Q: The target is the ATP synthase epsilon chain from a Puniceicoccaceae bacterium: MLKLEIISPFEKVLSTEAKQVILPTQMGEVGLLKGHVPLMTQLKLGVLKVFSSGGEVSYAIKGGYAQLVANTVSVLTDEARASSDINAADLQTEISALEKKLVDLESEAEASGTKEHASAHQQERIREALRFCQLQASLLNQR

The starting binder is this nanobody, with both chains numbered sequentially: DVQLVESGGGLVQPGGSLRLSCAASESYFSLFSMAWYRQGPGEQRELVAVIAPDGTTTYADSVKGRFTISRDNAKNMVYLLMSNLRPEDTAVYYCNRRYTDPWGQGTQVTVSS

Modelled complex:
């Protein structure tokens, strides 16, 4: 059994034992089992899968890093959500707020008349948040 | 995995009508605002119309009163009914979720006498 910990800036999201962990790495999916050599890898926005005696559980993760040391998989991410914890109404509220922010930023950039959008980095952060919402929504459709 | 497929374009006379369709994958259509954009020859892509999940709509000033956006969440479809078409409406039309998906191929609308 592997030990799995998923950690965000504000909390330990999950601590459990697993037979297998499948990571969404920048290089593709990576499956981890007990006895796997140590590794450290970057994660992309994607689905982390945990296989245990109780079956498969999926987590939406917003990128980050993973390491495997001494049969402990540590996942450090800005945000993680178990598929069972995703609520359609809450997600729709978040999407609406993000879409409004993006519209407001686009309007401000047009009004400024600058060659380079002063808000370009903020717009990209909001698009990434919307992509994470899209990932979460895809897990709702699968359950 | 998410695909948006536009259809319904064609050649039409000024004053005519067309109905564009956008088919979305089933994965998460109903949670997002959907939009139609257009890009004329040598122009930047511009927002035409938006429809929110609750059916609330907004339109660019250039099409207000002539175009109607609608959606069918059960079928994962978005529509753009275009009436009283003008030569200036000639463009490739695209549907999208506010720049969060890759752009599709679009559907060509040509308004010419």
């Amino acid at each position: 059994m592997l030990k799995l910990e998923i950690i965000s800036p504000f909390e330990k999201v999950l601590s459990t034992e697993a037979k297998q962990v499948i990571l969404p790495t920048q290089m593709g999916e990576v499956g981890l089992l007990k006895g796997h050599v140590p590794l450290m890898t970057q994660l992309k926005l994607g689905v982390l899968k945990v296989f245990s005696s109780g079956g498969e559980v999926s987590y939406a993760i917003k990128g980050g890093y993973a390491q495997l040391v001494a049969n402990t998989v540590s996942v450090l991410t800005d945000e993680a959500r178990a598929s069972s914890d995703i609520n359609a109404a809450d997600l729709q509220t978040e999407i609406s707020a993000l879409e409004k922010k993006l519209v407001d930023l686009e309007s401000e950039a047009e009004a400024s008349g600058t060659k380079e959008h002063a808000s370009a980095h903020q717009q990209e952060r909001i698009r990434e948040a919307l992509r994470f919402c899209q990932l979460q929504a895809s897990l709702l459709n699968q359950r | 995995d998410v695909q948006l497929v536009e259809s319904g374009g064609g050649l039409v006379q000024p004053g005519g009508s067309l109905r564009l369709s956008c088919a979305a994958s089933e994965s998460y259509f109903s949670l997002f605002s959907m939009a139609w954009y257009r890009q004329g020859p040598g122009e930047q892509r511009e927002l035409v119309a938006v429809i929110a999940p609750d059916g609330t709509t907004t339109y660019a000033d250039s099409v207000k009163g002539r175009f109607t956006i609608s959606r069918d969440n059960a079928k994962n479809m978005v529509y753009l009914l275009m009436s009283n078409l003008r030569p200036e409406d000639t463009a490739v039309y695209y549907c999208n979720r506010r720049y969060t998906d890759p752009w599709g191929q679009g559907t060509q609308v040509t308004v010419s006498s």

A: None of the binders here has been made or tested, so all structures and outcomes are predictions.

Q: The first round is Ser27→Thr, in the binder's CDR1 loop, where the serine only grazes target Asn141. Is it true that this would leave binding unaffected?

A: Yes, predicted binding is essentially unaffected. Threonine forms a hydrogen bond to target Asn141, but that apparently adds little. The starting design remains the parent, the best design so far and the basis for the next swap.

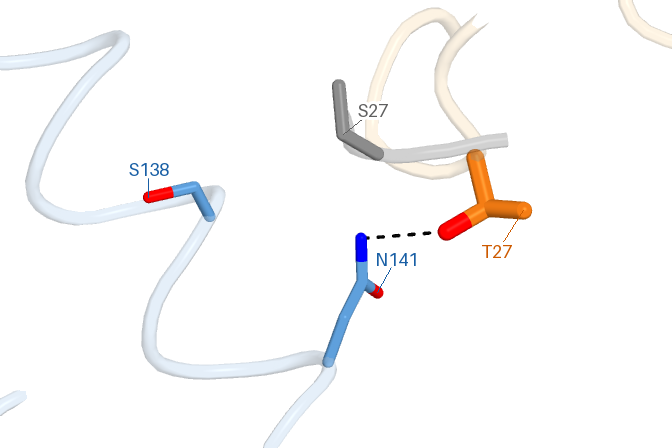
Ser27→Thr beside target Ser138 and Asn141, with the old side chain gray, the new one orange and target residues blue. Here and below, any dashes link polar atoms that lie close in one sampled model; the text counts only contacts that most of the models share.

Q: In the binder's CDR3 loop, Arg98 forms a salt bridge with target Glu106. How would you rate Arg98→Thr?

A: Neutral, most likely, according to the prediction, so the parent stays. Threonine gives up the bridge and just brushes target Glu99 and Leu130. Binder Tyr99 gains packing against target Leu102 and Glu106, which may offset the loss.

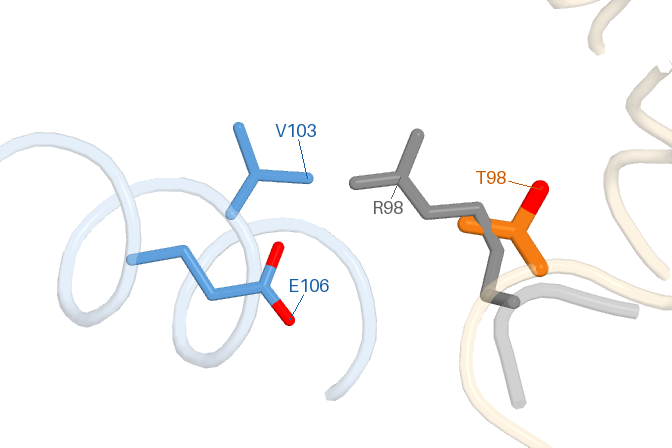
Arg98→Thr with target Val103 and Glu106.

Q: Binder Ser33, in CDR1, hydrogen-bonds to target Glu99 through both backbone and side chain. Would Ser33→Arg hurt how the binder sticks?

A: Yes, it's predicted to hurt, and no reliable bound arrangement emerges. A positive charge might seem a natural partner for glutamate, but arginine may be too long for a spot where a small hydroxyl already reaches.

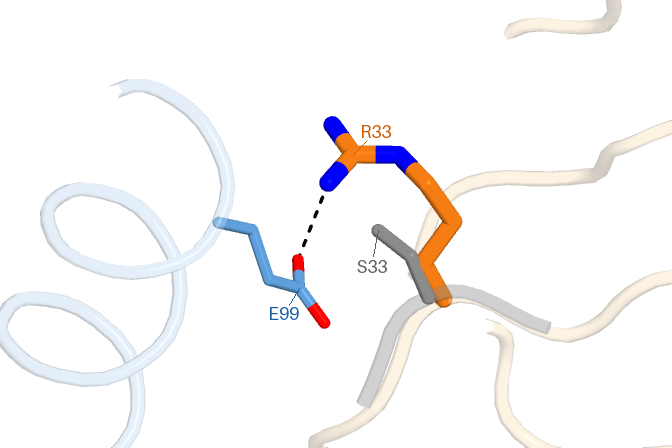
Ser33→Arg next to target Glu99.

Q: In CDR1, Ser27 grazes target Asn141, Tyr28 rests on target Ala137, and Phe32 packs against target Ile95, Cys133 and Gln134. Does the Ser27→Arg + Tyr28→Asn + Phe32→Leu variant bind more tightly than the parent?

A: No, far less tightly in the prediction, which cannot place it with confidence. Removing both aromatic rings plausibly costs packing, though no single swap can be blamed.

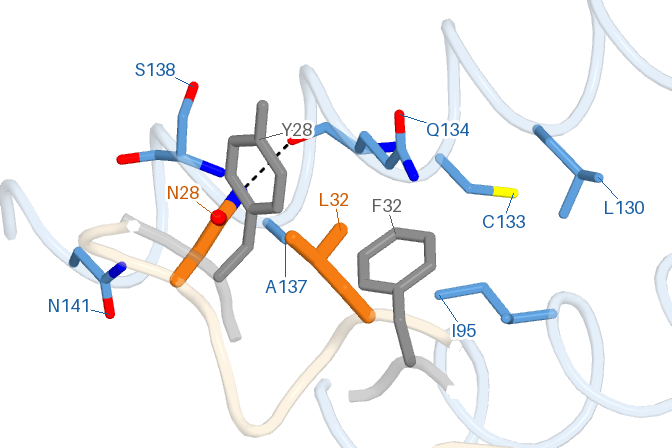
Tyr28→Asn + Phe32→Leu among target residues including Ile95, Cys133, Gln134 and Ala137.

Q: Back to binder Ser33 and its hydrogen bonds with target Glu99. Is it true that Ser33→Lys would make no difference?

A: No, predicted binding drops sharply, and the docking is uncertain. As with arginine, a long, positive side chain seems a poor substitute for serine's compact hydrogen-bonding geometry.

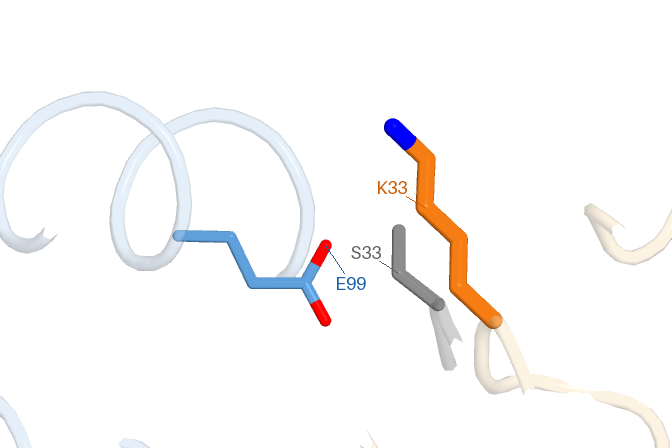
Ser33→Lys next to target Glu99.

Q: Leu31, in CDR1, lies against target Leu91, Gln92 and Ile95. How does Leu31→Phe rate?

A: Beneficial, the prediction says, and it becomes the parent. Phenylalanine packs against target Ala88, Gln92 and Ile95, and its broad ring probably covers this helical surface better. Elsewhere, binder Val2 meets target Gln134 and binder Asp101 forms a salt bridge with target Arg131, while binder Phe32 loses touch with target Cys133.

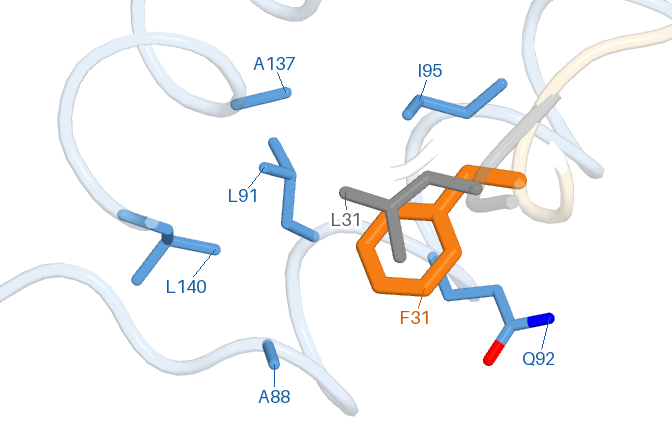
Leu31→Phe with target Ala88, Leu91, Gln92, Ile95, Ala137 and Leu140.

Q: Its neighbor in the loop, Ser30, makes only glancing contact with target Gln92. Would Ser30→Arg hurt?

A: No, it's actually predicted to help, and it is carried forward. Arginine also only skims target Gln92, so its own contacts don't explain the gain. The effect may be indirect: binder Tyr28 picks up target Gln134 and Ser138, and binder Phe31 gains a backbone hydrogen bond with target Gln92, although some packing is lost elsewhere.

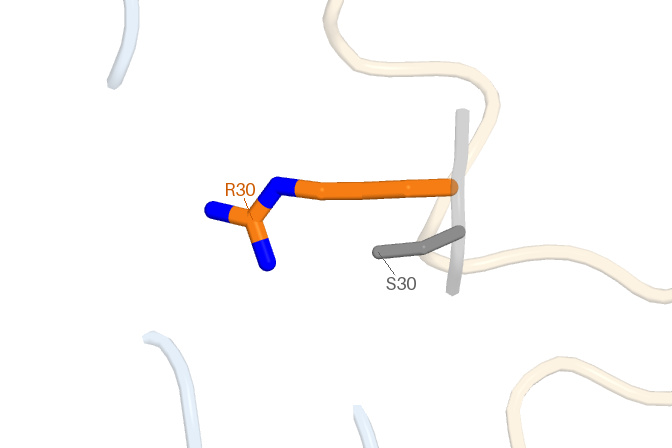
Ser30→Arg, with no target residue near enough to be drawn.

Q: Binder Phe31 now touches target Ala88, Gln92, Ile95, Ala137 and Leu140, besides making that backbone bond. Does the Phe31→Leu variant bind more tightly than the parent?

A: No, it is expected to bind less tightly, so phenylalanine stays. Leucine keeps only the packing against target Gln92 and Ile95, and the backbone bond goes. This supports the idea that the larger ring is what spans the mostly nonpolar patch.

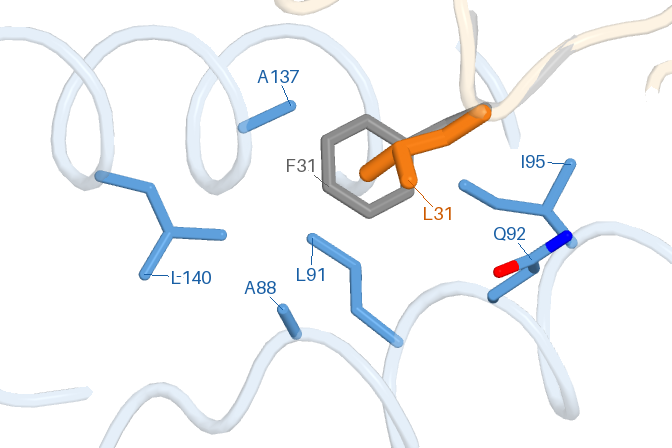
Phe31→Leu with target Ala88, Leu91, Gln92, Ile95, Ala137 and Leu140.

Q: Binder Phe32 sits against target Ile95 and Gln134. Is it true that Phe32→Tyr would leave binding as it is?

A: No, computed binding falls steeply, with no trustworthy picture of the complex. Tyrosine adds just a hydroxyl, which suggests that this site lacks either the room or a hydrogen-bonding partner for it.

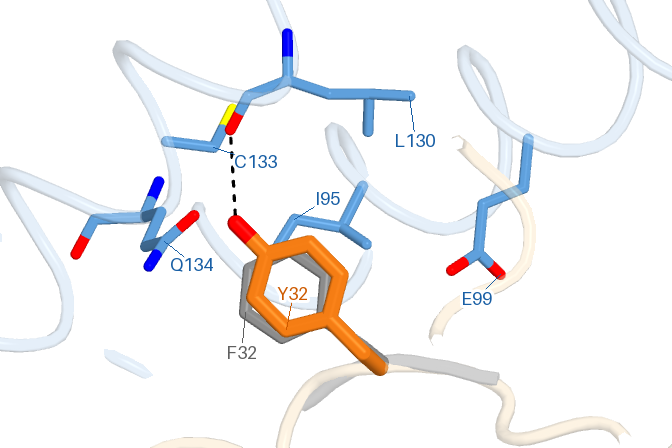
Phe32→Tyr with target Ile95, Glu99, Leu130, Cys133 and Gln134.

Q: Binder Phe31 covers the patch around target Ile95, binder Ser33 bonds to target Glu99, and Arg97 in CDR3 packs and hydrogen-bonds with target Gln134. Rate Phe31→Leu + Ser33→Tyr + Arg97→Phe.

A: Harmful, most likely, as modelled. Leucine again covers less. Tyrosine keeps the backbone bond and lies on target Glu99 and Val103 but loses the side-chain bond, while binder Phe97 touches target Gln134 without bonding to it. Phe31→Leu is unfavorable alone, so the share of the other swaps is unclear.

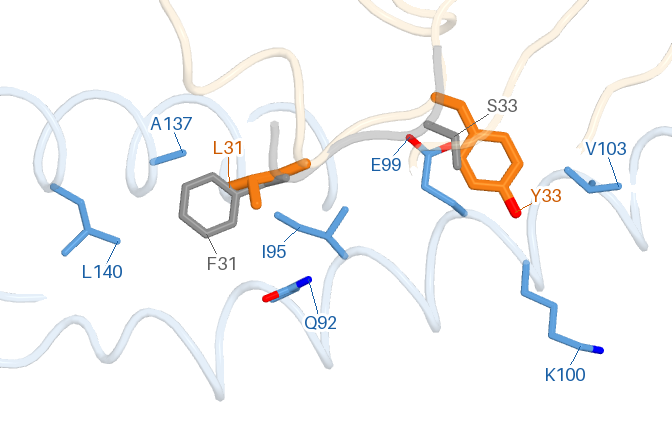
Phe31→Leu + Ser33→Tyr among target residues including Gln92, Ile95, Glu99 and Val103.

Q: Binder Phe32 contacts target Ile95 and Gln134. In CDR3, Tyr99 lies on target Leu102, Arg127 and Leu130, and Thr100 on target Arg131. Does Phe32→Thr + Tyr99→Phe + Thr100→Ser give tighter binding than the parent?

A: No, predicted binding is much weaker, and the new contacts can't be assigned reliably. Each swap trims a side chain that touches the target. Losing the ring at binder position 32 is a plausible cause, but this round doesn't isolate it.

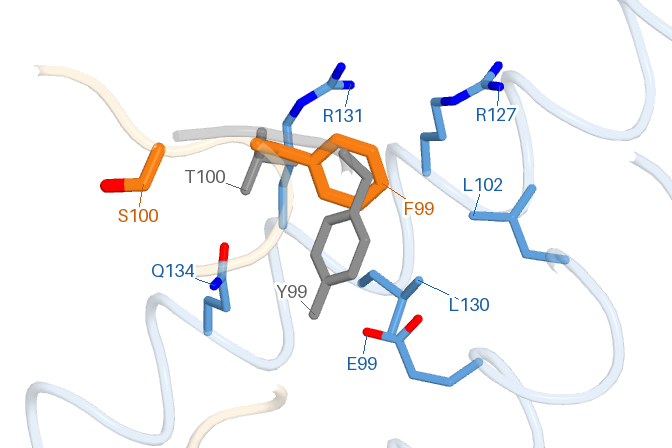
Tyr99→Phe + Thr100→Ser among target residues including Leu102, Arg127, Leu130 and Arg131.

Q: Binder Tyr28 hydrogen-bonds to target Gln134 and packs along target Gln134, Ala137, Ser138 and Asn141. Does the Tyr28→Leu variant hold on more tightly?

A: No, less tightly, by the prediction. Leucine touches only target Gln134, and binder Ser27 loses a hydrogen bond to target Asn141. A purely nonpolar side chain probably suits this rather polar stretch poorly.

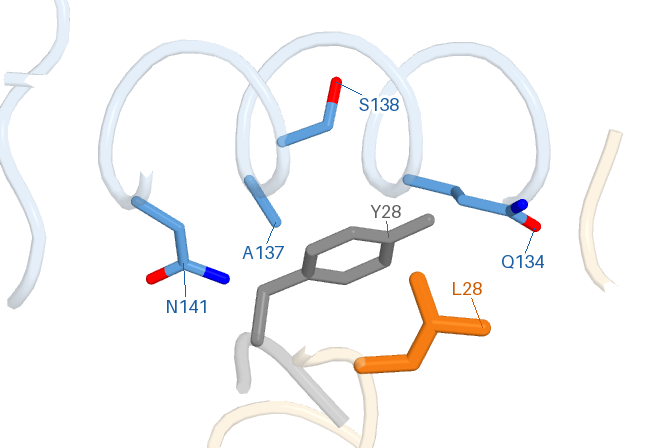
Tyr28→Leu with target Gln134, Ala137, Ser138 and Asn141.

Q: Binder Tyr28 bonds to target Gln134, binder Phe31 spans its nonpolar patch, and Pro53 in CDR2 rests on target Gln92. Is it true that Tyr28→Phe + Phe31→Gln + Pro53→Ala would leave binding unaffected?

A: No, it is computed to drop a long way, with no dependable placement on the target. The lost hydroxyl, the polar replacement for a ring and a looser CDR2 could each contribute.

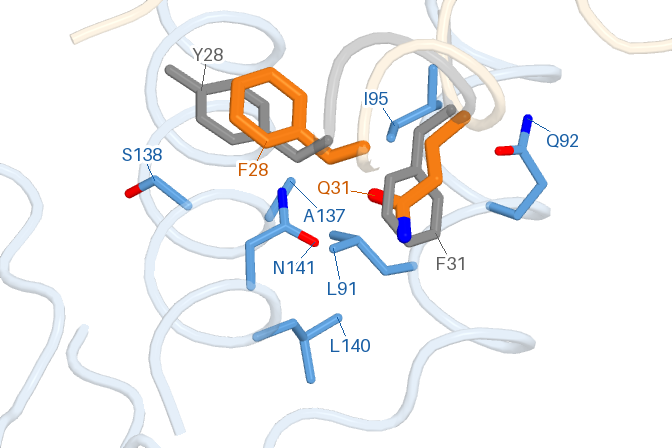
Tyr28→Phe + Phe31→Gln among target residues including Gln92, Ile95, Ala137 and Asn141.

Q: Would Phe32→Met, replacing the ring that lies on target Ile95 and Gln134, hurt how the binder sticks?

A: Yes, it's predicted to hurt badly, leaving the bound position unresolved. Methionine is hydrophobic but flexible. Taken with the tyrosine result, this suggests the site favors a flat, rigid ring without a polar tip.

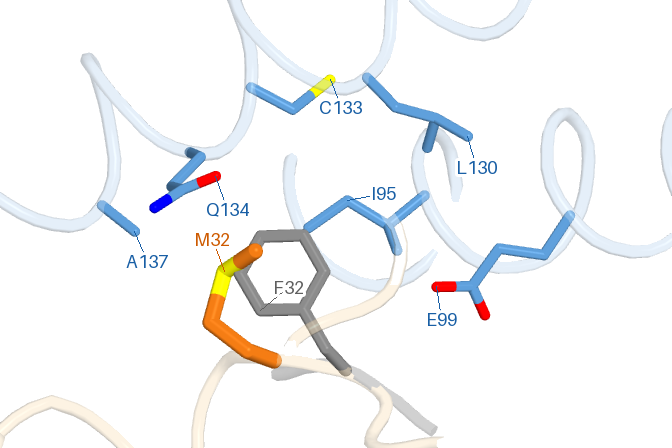
Phe32→Met among target residues including Ile95, Leu130, Cys133 and Gln134.

Q: Binder Phe31 reaches from target Ala88, Gln92 and Ile95 across to target Ala137 and Leu140. Would Phe31→Ser hurt?

A: Yes, a large loss is predicted, and no convincing complex appears. Small, polar serine presumably leaves the patch uncovered. The order here, phenylalanine over leucine over serine, follows the nonpolar surface each offers.

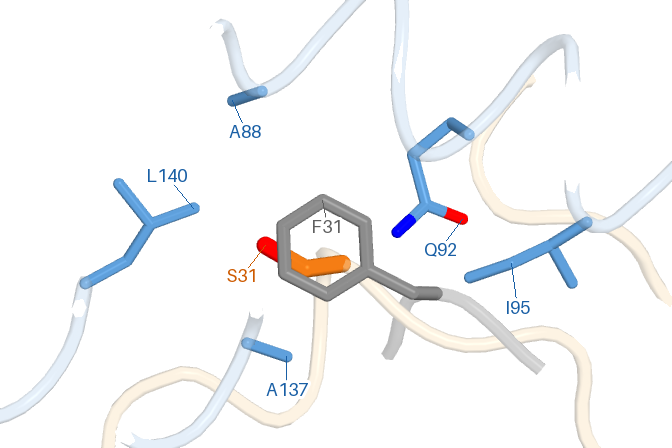
Phe31→Ser with target Ala88, Gln92, Ile95, Ala137 and Leu140.

Q: In CDR3, Thr100 leans on target Arg131. Does the Thr100→Leu variant bind more tightly than the parent?

A: Yes, more tightly in the prediction, and it becomes the parent. Leucine packs against target Arg127, Leu130 and Arg131, with a backbone hydrogen bond to the last. Binder Arg98 gains a backbone bond with target Arg127, though binder Phe31 loses target Leu140. Arginine's hydrocarbon stem offers packing surface, which probably helps leucine suit this charged neighborhood.

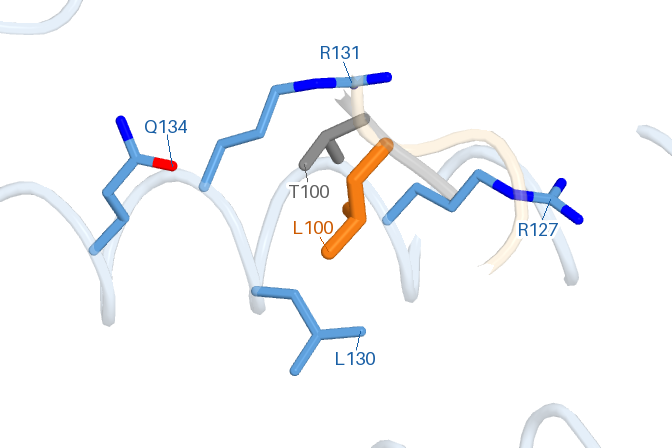
Thr100→Leu with target Arg127, Leu130, Arg131 and Gln134.

Q: Binder Tyr28 bonds to target Gln134 and lies along target Gln134, Ala137 and Ser138. Thr56 in CDR2 and Asp101 in CDR3 have no consistent target contact in this parent. Is it true that Tyr28→Ser + Thr56→Ser + Asp101→Gly would leave binding unchanged?

A: No, predicted binding rises, and all three swaps are kept. Binder Ser28 retains the bond to target Gln134 and touches target Ala137, while the other two still make no steady contact. Binder Glu26 and Arg30 gain hydrogen bonds to target Asn141, and binder Phe31 regains target Leu140. CDR3 gives up its salt bridge to target Glu106 and contacts with target Arg127. A smaller polar residue may let CDR1 settle better, but the credit can't be divided among the swaps.

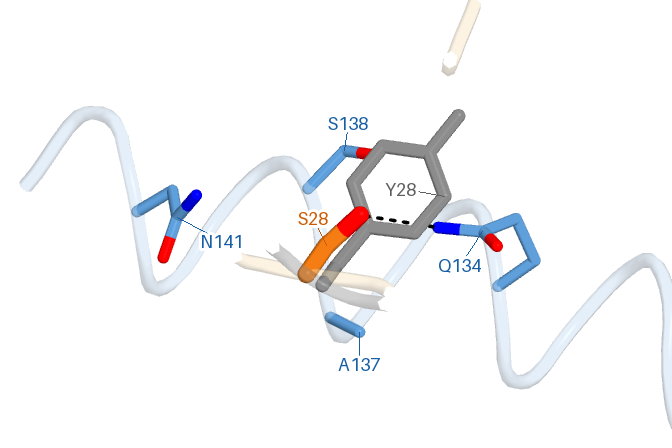
Tyr28→Ser with target Gln134, Ala137, Ser138 and Asn141.

Q: Binder Arg30 bonds to target Asn141, binder Phe32 packs against target Ile95, Cys133 and Gln134, and binder Arg97 bonds to target Gln134. Rate Arg30→Thr + Phe32→Ile + Arg97→Tyr.

A: Very harmful, by the prediction, so the parent stands. There is no reliable structure to interpret. The result fits the sensitivity of binder position 32, though replacing either arginine may matter too.

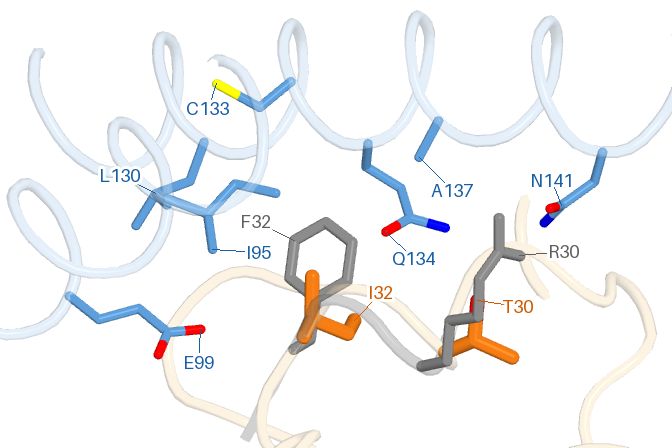
Arg30→Thr + Phe32→Ile among target residues including Ile95, Cys133, Gln134 and Asn141.

Q: Which design comes out best overall?

A: The one carrying Tyr28→Ser + Ser30→Arg + Leu31→Phe + Thr56→Ser + Thr100→Leu + Asp101→Gly. It has a confidently modelled interface and is predicted to bind far better than the start. Its sequence is: DVQLVESGGGLVQPGGSLRLSCAASESSFRFFSMAWYRQGPGEQRELVAVIAPDGSTTYADSVKGRFTISRDNAKNMVYLLMSNLRPEDTAVYYCNRRYLGPWGQGTQVTVSS

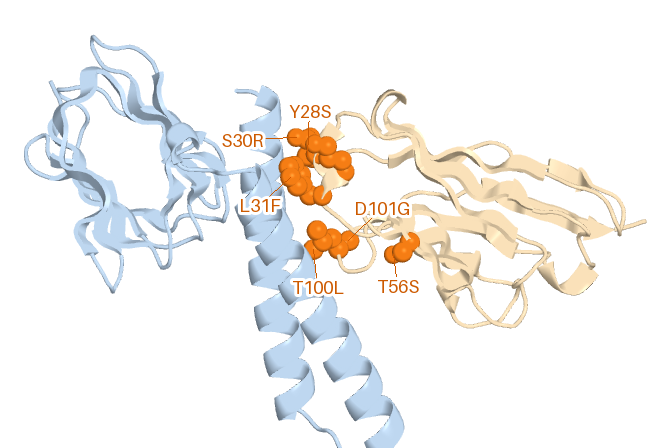
The whole final complex, with the target pale blue, the binder pale orange and side chains that differ from the start as orange spheres.

Q: What does this target want from a binder?

A: The predictions favor a nonpolar core against the target's helices, edged with hydrogen bonds. Binder Phe31 and Phe32 supply that core around target Ile95, and small binder Ser33 bonds to target Glu99. In CDR3, Leu100 is favored over threonine against target Leu130 and Arg131, while binder Tyr99, never swapped alone, lies on target Leu102 and Val103 and bonds to target Glu106.

At the edge, the favored design has a hydroxyl at binder position 28 and an arginine at 97, both bonding to target Gln134, while binder Glu26, Ser27 and Arg30 bond to target Asn141. The salt bridge from binder Arg98 appears dispensable.

The predictions argue against smaller or polar residues at binder position 31, every replacement tried at 32, long positive side chains at 33, and leucine at 28.